Binder variants against a DUF177 domain-containing protein

The target is a DUF177 domain-containing protein: MPKGRSLLELSFGREFFDSFGNSEVLDADLKAVLHVDNHSLTVDVACEISGSVTVECDRCLEDLEIPVETSFEESYAPQTDELDLSQDIYDYILVSLPMQRVHPDGGCNGETIKYLSK

The starting minibinder is: NKEKRKKKLYREGLEMLLMMLQHLYFYIQYNGDEYLMANFQEITKSFLKMFRPMMRSIHKMMN

Predicted starting complex, target first:
């Protein structure tokens, strides 16, 4: 990796989650912006993740799109040429998802009711 | 095989962490602690940052 600061941009779809054996995420549209600062002995990474994932609503079982906005900062002291951030990115996305996954304010099946309006 | 076992152990540990965070979330919600609820995302990140070195330490002990 080159010394100094770098900017990387990554995109993640459903396949990223499939590769970790995750079947809960039905679809994903995520971007990660990585600010990498290589100090030779250590590598500082600041990652900003944004977008959305689709999961099953725990109440009505219909699709629920969840906005994702999270970030992390980590420092690494790699002993090899290799620095794989995939596991870290996956972990931070997973812990960022809401623990209660339901449509807001009794909105289960509400989209059908909304379209029927009145 | 050794790499396969390492990944399986890590995944199982992460699942346990997520289950603990879920219990913590509902506990905070039940108690109505608005401060802890508003800061829950930072709490989860702090636990994740502690989780990874712990899993590496356990992994070394198994080798």
């Amino acid at each position: 990796m080159p010394k100094g600061r770098s900017l990387l941009e990554l995109s993640f779809g459903r396949e990223f989650f499939d590769s970790f054996g995750n079947s809960e995420v039905l679809d994903a549209d995520l971007k990660a912006v990585l600010h990498v600062d290589n100090h030779s002995l250590t590598v500082d990474v600041a990652c900003e993740i944004s977008g959305s994932v689709t999961v099953e609503c725990d109440r009505c079982l219909e699709d629920l799109e969840i906005p994702v906005e999270t970030s992390f900062e980590e420092s690494y002291a790699p002993q090899t040429d290799e620095l794989d951030l995939s596991q870290d990115i996956y972990d931070y996305i997973l812990v960022s998802l809401p623990m209660q996954r339901v449509h807001p304010d009794g909105g289960c099946n509400g989209e059908t009711i909304k379209y029927l309006s009145k | 095989n050794k790499e396969k076992r390492k990944k399986k152990l890590y995944r199982e540990g992460l699942e346990m962490l997520l289950m603990m965070l879920q219990h913590l979330y509902f506990y905070i919600q039940y108690n109505g602690d608005e401060y802890l609820m508003a800061n829950f995302q930072e709490i989860t990140k702090s636990f994740l940052k502690m989780f990874r070195p712990m899993m590496r330490s356990i992994h070394k002990m198994m080798n």

All structures and binding effects here are computed predictions, not measurements.

What happens when the binder takes p.Leu14Met and p.Phe26Tyr in helix 1, with p.Lys45Leu and p.Arg52Met in helix 2?

Prediction: The design ranks far worse than the start and cannot be placed reliably on the target. Methionine cannot keep Arg52's salt bridges to target Glu74 and Asp88, but the four swaps' effects cannot be separated.

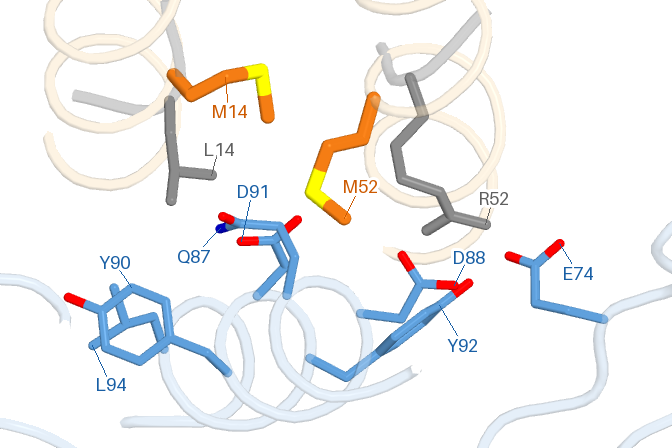
The swaps p.Arg52Met and p.Leu14Met overlaid on the starting pose (old side chains gray, new orange), with target Glu74, Asp88, Tyr90 and Asp91 in blue. These views use one predicted model apiece and draw its polar contacts as dashes; the description keeps to bonds found in a majority of the models.

How does p.Tyr10Thr in helix 1 fare?

Prediction: Predicted affinity falls sharply, and the binding position becomes uncertain. Binder Tyr10 rests against target Gln87 and hydrogen-bonds to Asp91; threonine is probably too short to do either.

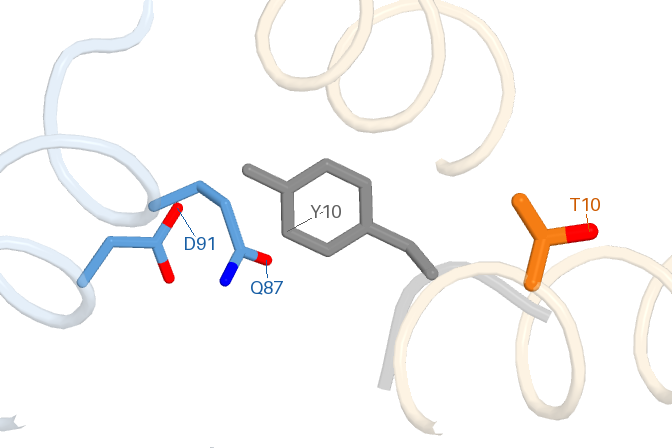
The swap p.Tyr10Thr overlaid on the starting pose, beside target Gln87 and Asp91.

What does p.Lys45Met do in helix 2?

Prediction: It underperforms badly in silico, with no dependable placement. Binder Lys45 lies against target Tyr92 and hydrogen-bonds to the Ser71 backbone. Methionine has similar length but no amino group, suggesting that the charged tip matters.

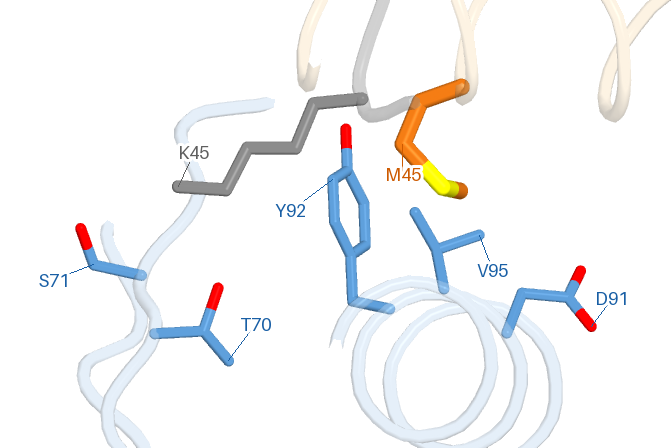
The swap p.Lys45Met with target Ser71 and Tyr92.

And p.Arg52Glu, further along helix 2?

Prediction: Predicted affinity decreases steeply. The resulting geometry is uncertain, but glutamate would probably repel target Glu74 and Asp88, the acids that arginine pairs with.

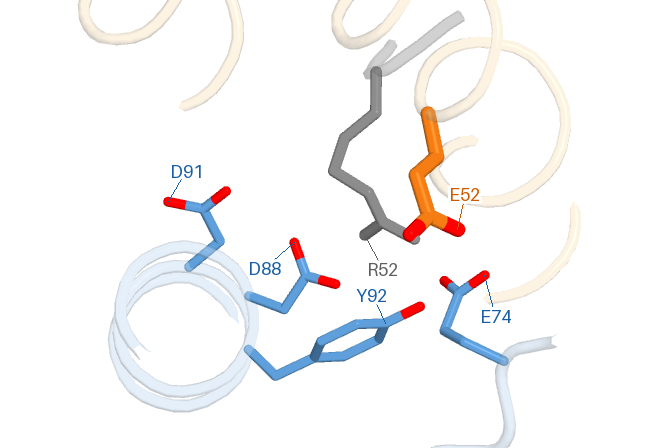
The swap p.Arg52Glu overlaid on the starting pose, near target Glu74 and Asp88.

What follows from p.Leu14Tyr?

Prediction: The design ranks far worse and has no trustworthy modelled arrangement. Binder Leu14 fits against target Tyr90 and Asp91, where a bulky ring may be hard to accommodate.

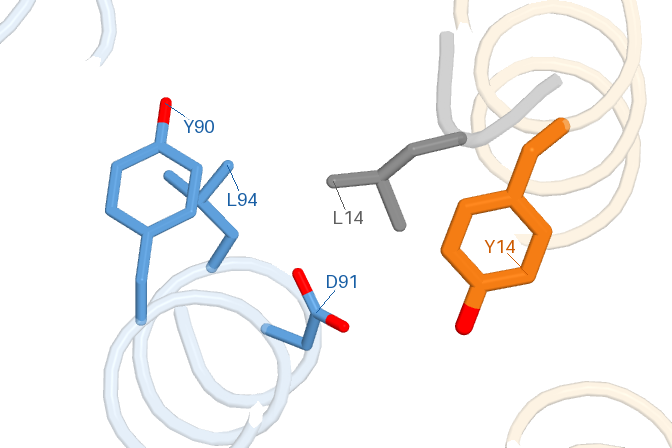
The swap p.Leu14Tyr overlaid on the starting pose, with target Tyr90, Asp91 and Leu94.

How does p.Gln41Arg in helix 2 compare?

Prediction: It ranks far worse, so the start remains the running best. Binder Gln41 hydrogen-bonds to the backbone of target Glu69. The longer, charged arginine may not fit there, though its placement is too uncertain to tell.

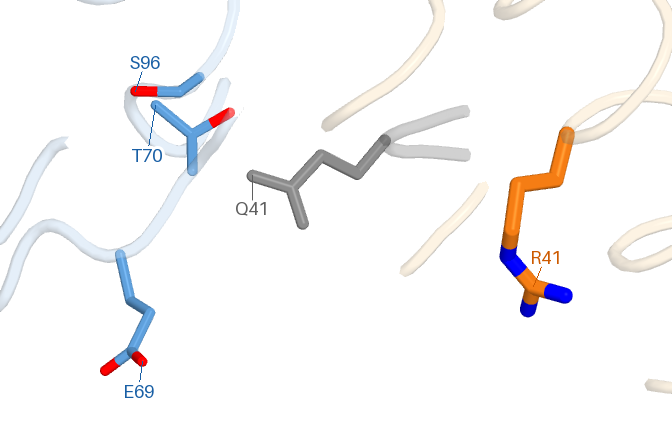
The swap p.Gln41Arg overlaid on the starting pose, near target Glu69, Thr70 and Ser96.

What about p.Thr44Lys, one turn along?

Prediction: Predicted affinity rises sharply, making this the running best. Threonine only rests against target Val95, whereas lysine also reaches Met99 and hydrogen-bonds to the backbones of Val95 and Leu97. Its length probably delivers an amino group to carbonyl oxygens that threonine cannot reach. Binder Gln22 and Gln41 also gain hydrogen bonds to the target backbone, at Met99 and Ser96 respectively.

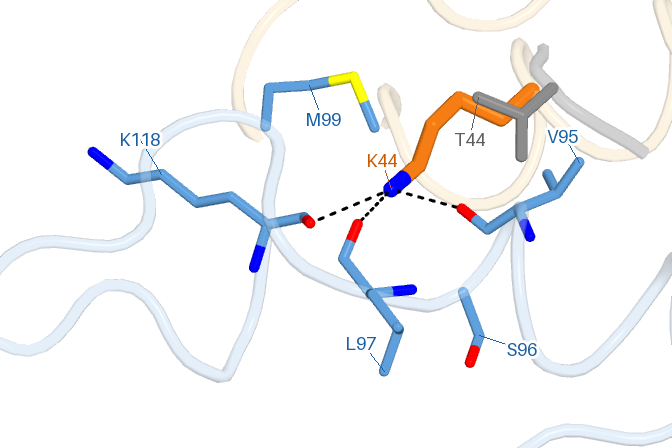
The swap p.Thr44Lys with target Val95, Leu97 and Met99.

What does adding p.Arg11Lys in helix 1 do?

Prediction: The design outperforms the running best in silico and replaces it. Arginine grazes target Phe20, while lysine keeps the charge and brushes Gly21 too. Binder Gln22 loses its hydrogen bond to target Met99, so the contacts do not readily explain the gain.

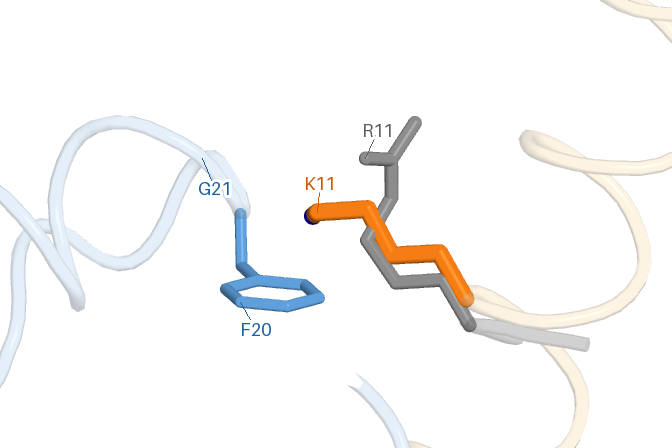
The swap p.Arg11Lys beside target Phe20 and Gly21.

How does p.Gln22Lys in helix 1 fare?

Prediction: Predicted affinity increases, and the swap is carried forward. Glutamine now only skims target Met99, while lysine settles against it, plausibly because its longer hydrocarbon stem suits the nonpolar methionine.

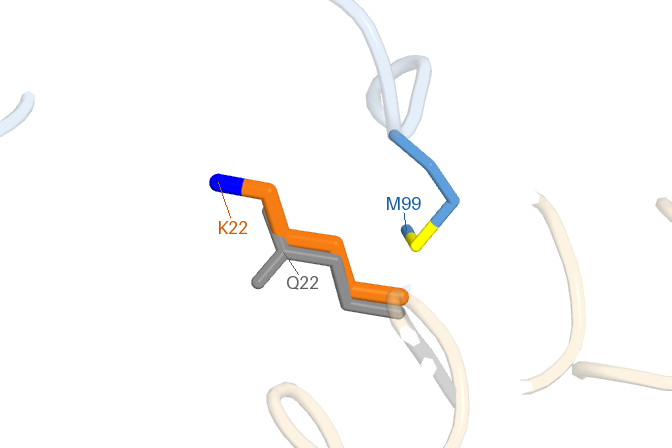
The swap p.Gln22Lys beside target Met99.

What is the effect of p.Leu48Ala in helix 2?

Prediction: Predicted affinity falls steeply. Leucine covers target Asp91, Tyr92 and Val95. Alanine loses touch with Asp91 and probably leaves the middle of the interface underfilled.

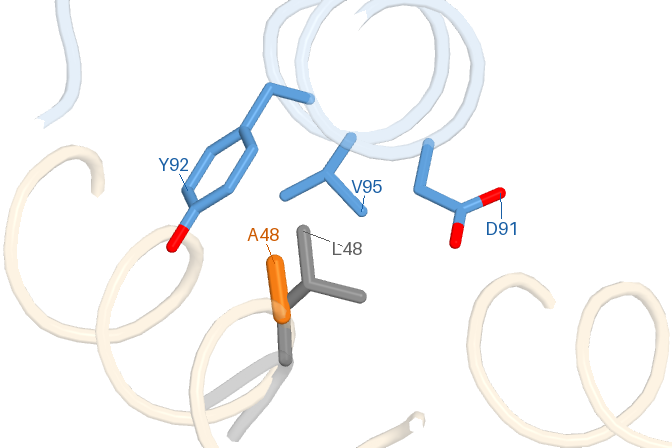
The swap p.Leu48Ala with target Asp91, Tyr92 and Val95.

How does p.Leu14Tyr behave on the current running best?

Prediction: It again ranks far worse. Tyrosine hydrogen-bonds to the target backbone at Asp91 and Val95 but gives up Tyr90. Binder Lys11 and Leu18 also lose contact with target Gly21 and Leu94 respectively, suggesting that the ring disturbs the seating of helix 1.

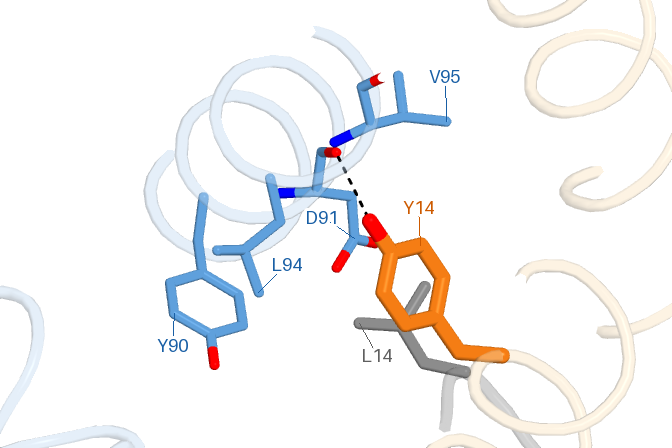
The swap p.Leu14Tyr among target Tyr90, Asp91, Leu94 and Val95.

What comes of combining p.Gln41Lys, p.Lys44Gln, p.Phe47Leu and p.Arg52Lys in helix 2?

Prediction: The combination underperforms heavily in silico. Binder position 41 loses its hydrogen bond to target Ser96, and 44 loses Leu97 and Met99. Position 52 trades a salt bridge with target Glu74 for one with Asp91, while 47 makes no lasting contact either way. This design alone cannot single out a cause.

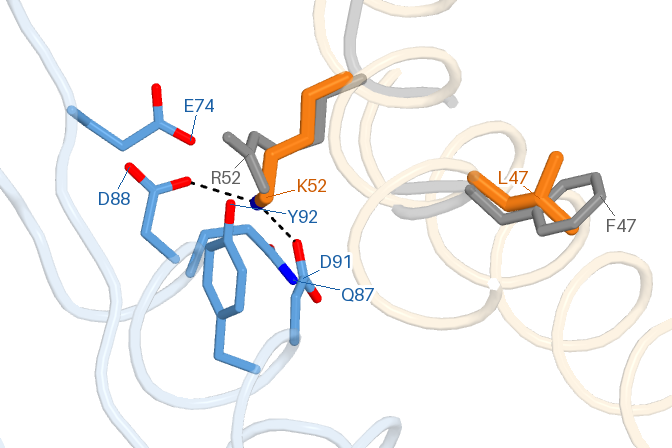
The swaps p.Arg52Lys and p.Phe47Leu, with target Glu74, Asp88 and Asp91.

What about p.Phe40Ala in helix 2?

Prediction: A large decrease in predicted affinity follows. The binder's ring lies against target Met99, which alanine cannot reach, so lost hydrophobic packing is the likely cause.

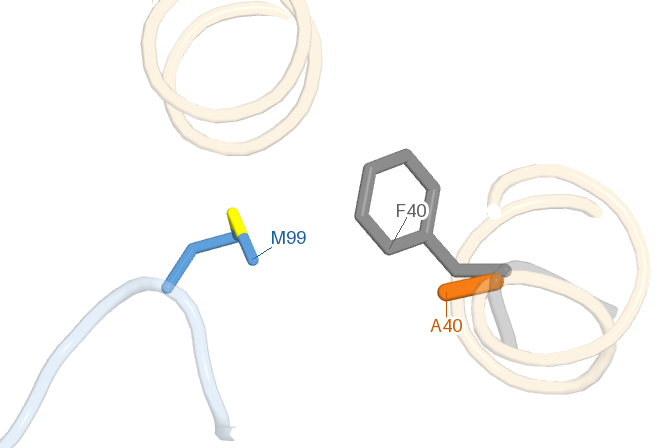
The swap p.Phe40Ala with target Met99.

How does p.Leu14Gln compare?

Prediction: It ranks far worse than the running best. Glutamine gains a hydrogen bond to target Asp91 but loses Tyr90, and binder Lys11 parts from target Gly21. The polar bond apparently cannot replace leucine's nonpolar fit.

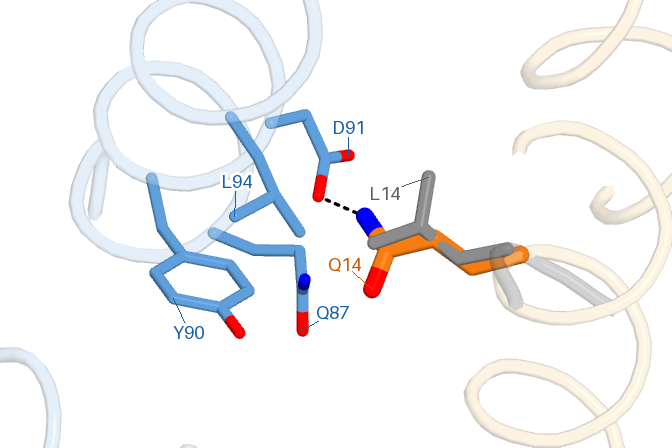
The swap p.Leu14Gln near target Tyr90 and Asp91.

And p.Leu14Lys?

Prediction: Predicted affinity falls sharply here too, despite a salt bridge to target Asp91. Contact with Tyr90 disappears, as do those of binder Lys11 with target Gly21 and binder Leu18 with target Leu94 and Val95. Shape seems to count for more than charge pairing here.

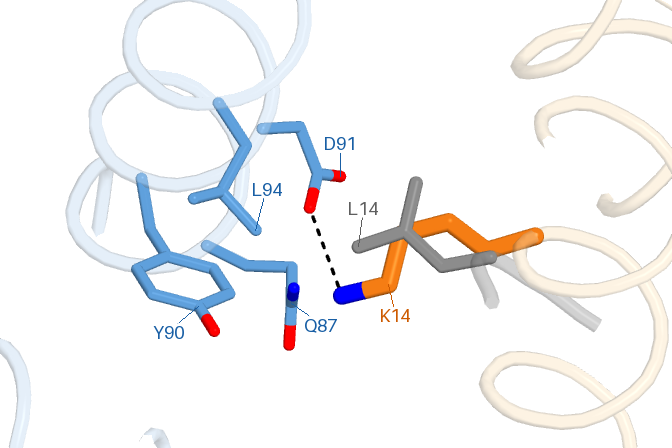
The swap p.Leu14Lys near target Tyr90, Asp91 and Leu94.

What do p.His23Gln and p.Tyr30Glu in helix 1 do alongside p.Gln41Glu and p.Arg52Lys?

Prediction: Predicted affinity is essentially unchanged, and the swaps are not kept. Binder positions 23 and 30 have no consistent target partner. Glu41 lacks glutamine's hydrogen bond to target Ser96, while Lys52 pairs with target Asp88 and Asp91. The effects may be small or may cancel.

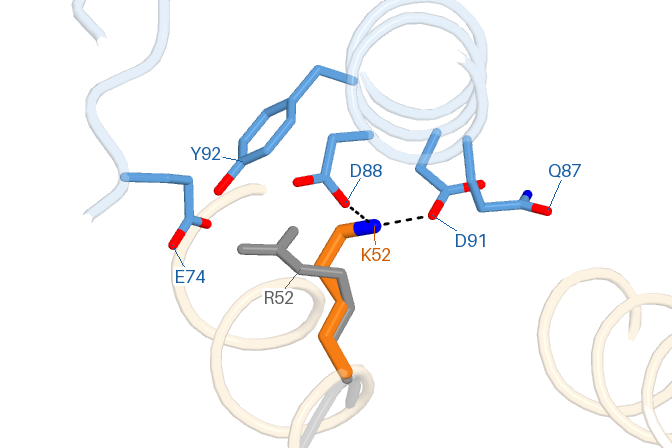
The swap p.Arg52Lys with target Glu74, Asp88 and Asp91.

What do p.Lys2Leu, p.Phe26Tyr and p.Gln29Glu in helix 1 do alongside p.Arg52Lys?

Prediction: The design ranks better and becomes the running best. Binder position 2 stays out of the interface, 26 loosens its contact with target Gln100 and brushes Met99, and 29 still only grazes Gln100. Lys52 bridges target Asp88 and Asp91, where arginine bridges Glu74 and Asp88. No single swap can be credited.

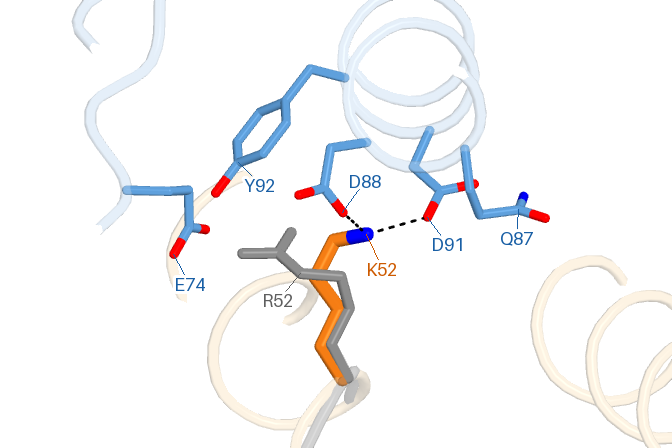
The swap p.Arg52Lys among target Glu74, Asp88, Asp91 and Tyr92.

What does p.Lys44Gln do on its own?

Prediction: Predicted affinity decreases greatly. Glutamine keeps the hydrogen bond to target Val95 but loses the one to Leu97 and the contact with Met99, and binder Gln41 sits less closely against target Ser96. Lysine's reach and charge appear important, and this swap could explain much of the loss in the earlier combination containing it.

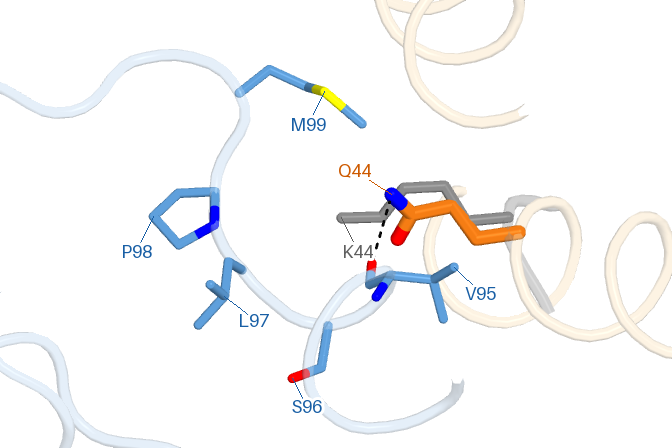
The swap p.Lys44Gln with target Val95, Ser96, Leu97 and Met99.

How does p.Phe47Tyr fare?

Prediction: It ranks about level with the running best and is not kept. Neither ring engages the target consistently, which probably explains why the added hydroxyl matters little.

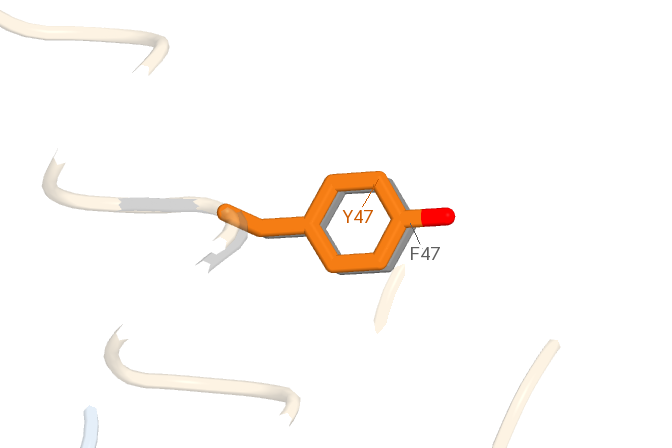
The swap p.Phe47Tyr, with no target residue near enough to draw.

The overall best design carries p.Lys2Leu, p.Arg11Lys, p.Gln22Lys, p.Phe26Tyr, p.Gln29Glu, p.Thr44Lys and p.Arg52Lys. It ranks far better than the start and has a confidently modelled interface.

Its sequence is: NLEKRKKKLYKEGLEMLLMMLKHLYYYIEYNGDEYLMANFQEIKKSFLKMFKPMMRSIHKMMN

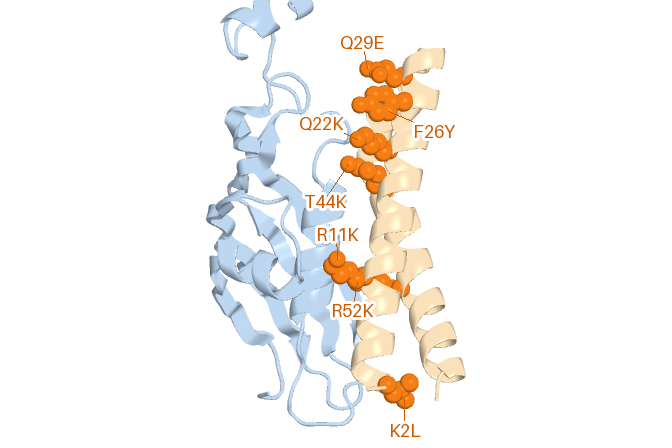
The final complex, with the target pale blue, the binder pale orange and side chains that differ from the start as orange spheres.

Against this target, the predictions favor nonpolar packing along the helix from Gln87 to Ser96 and the loop after it. Binder Leu14, Leu18 and Leu48 cover target Tyr90, Tyr92, Leu94 and Val95, while binder Phe40, Tyr25 and Lys22 surround target Met99.

They also favor long side chains with polar tips: binder Lys44 for the target backbone at Val95 and Leu97, Lys45 for the backbone at Ser71, and Tyr10 for Asp91. Binder position 52 suits a positive charge facing target Asp88 and nearby acids, and lysine is preferred to arginine at 11.

The swaps to avoid are those that shrink binder positions 10, 40 or 48, remove lysine from 44 or 45, or put arginine at 41 or glutamate at 52. At 14, the predictions favor leucine over tyrosine, glutamine and lysine, even when these add a hydrogen bond or salt bridge.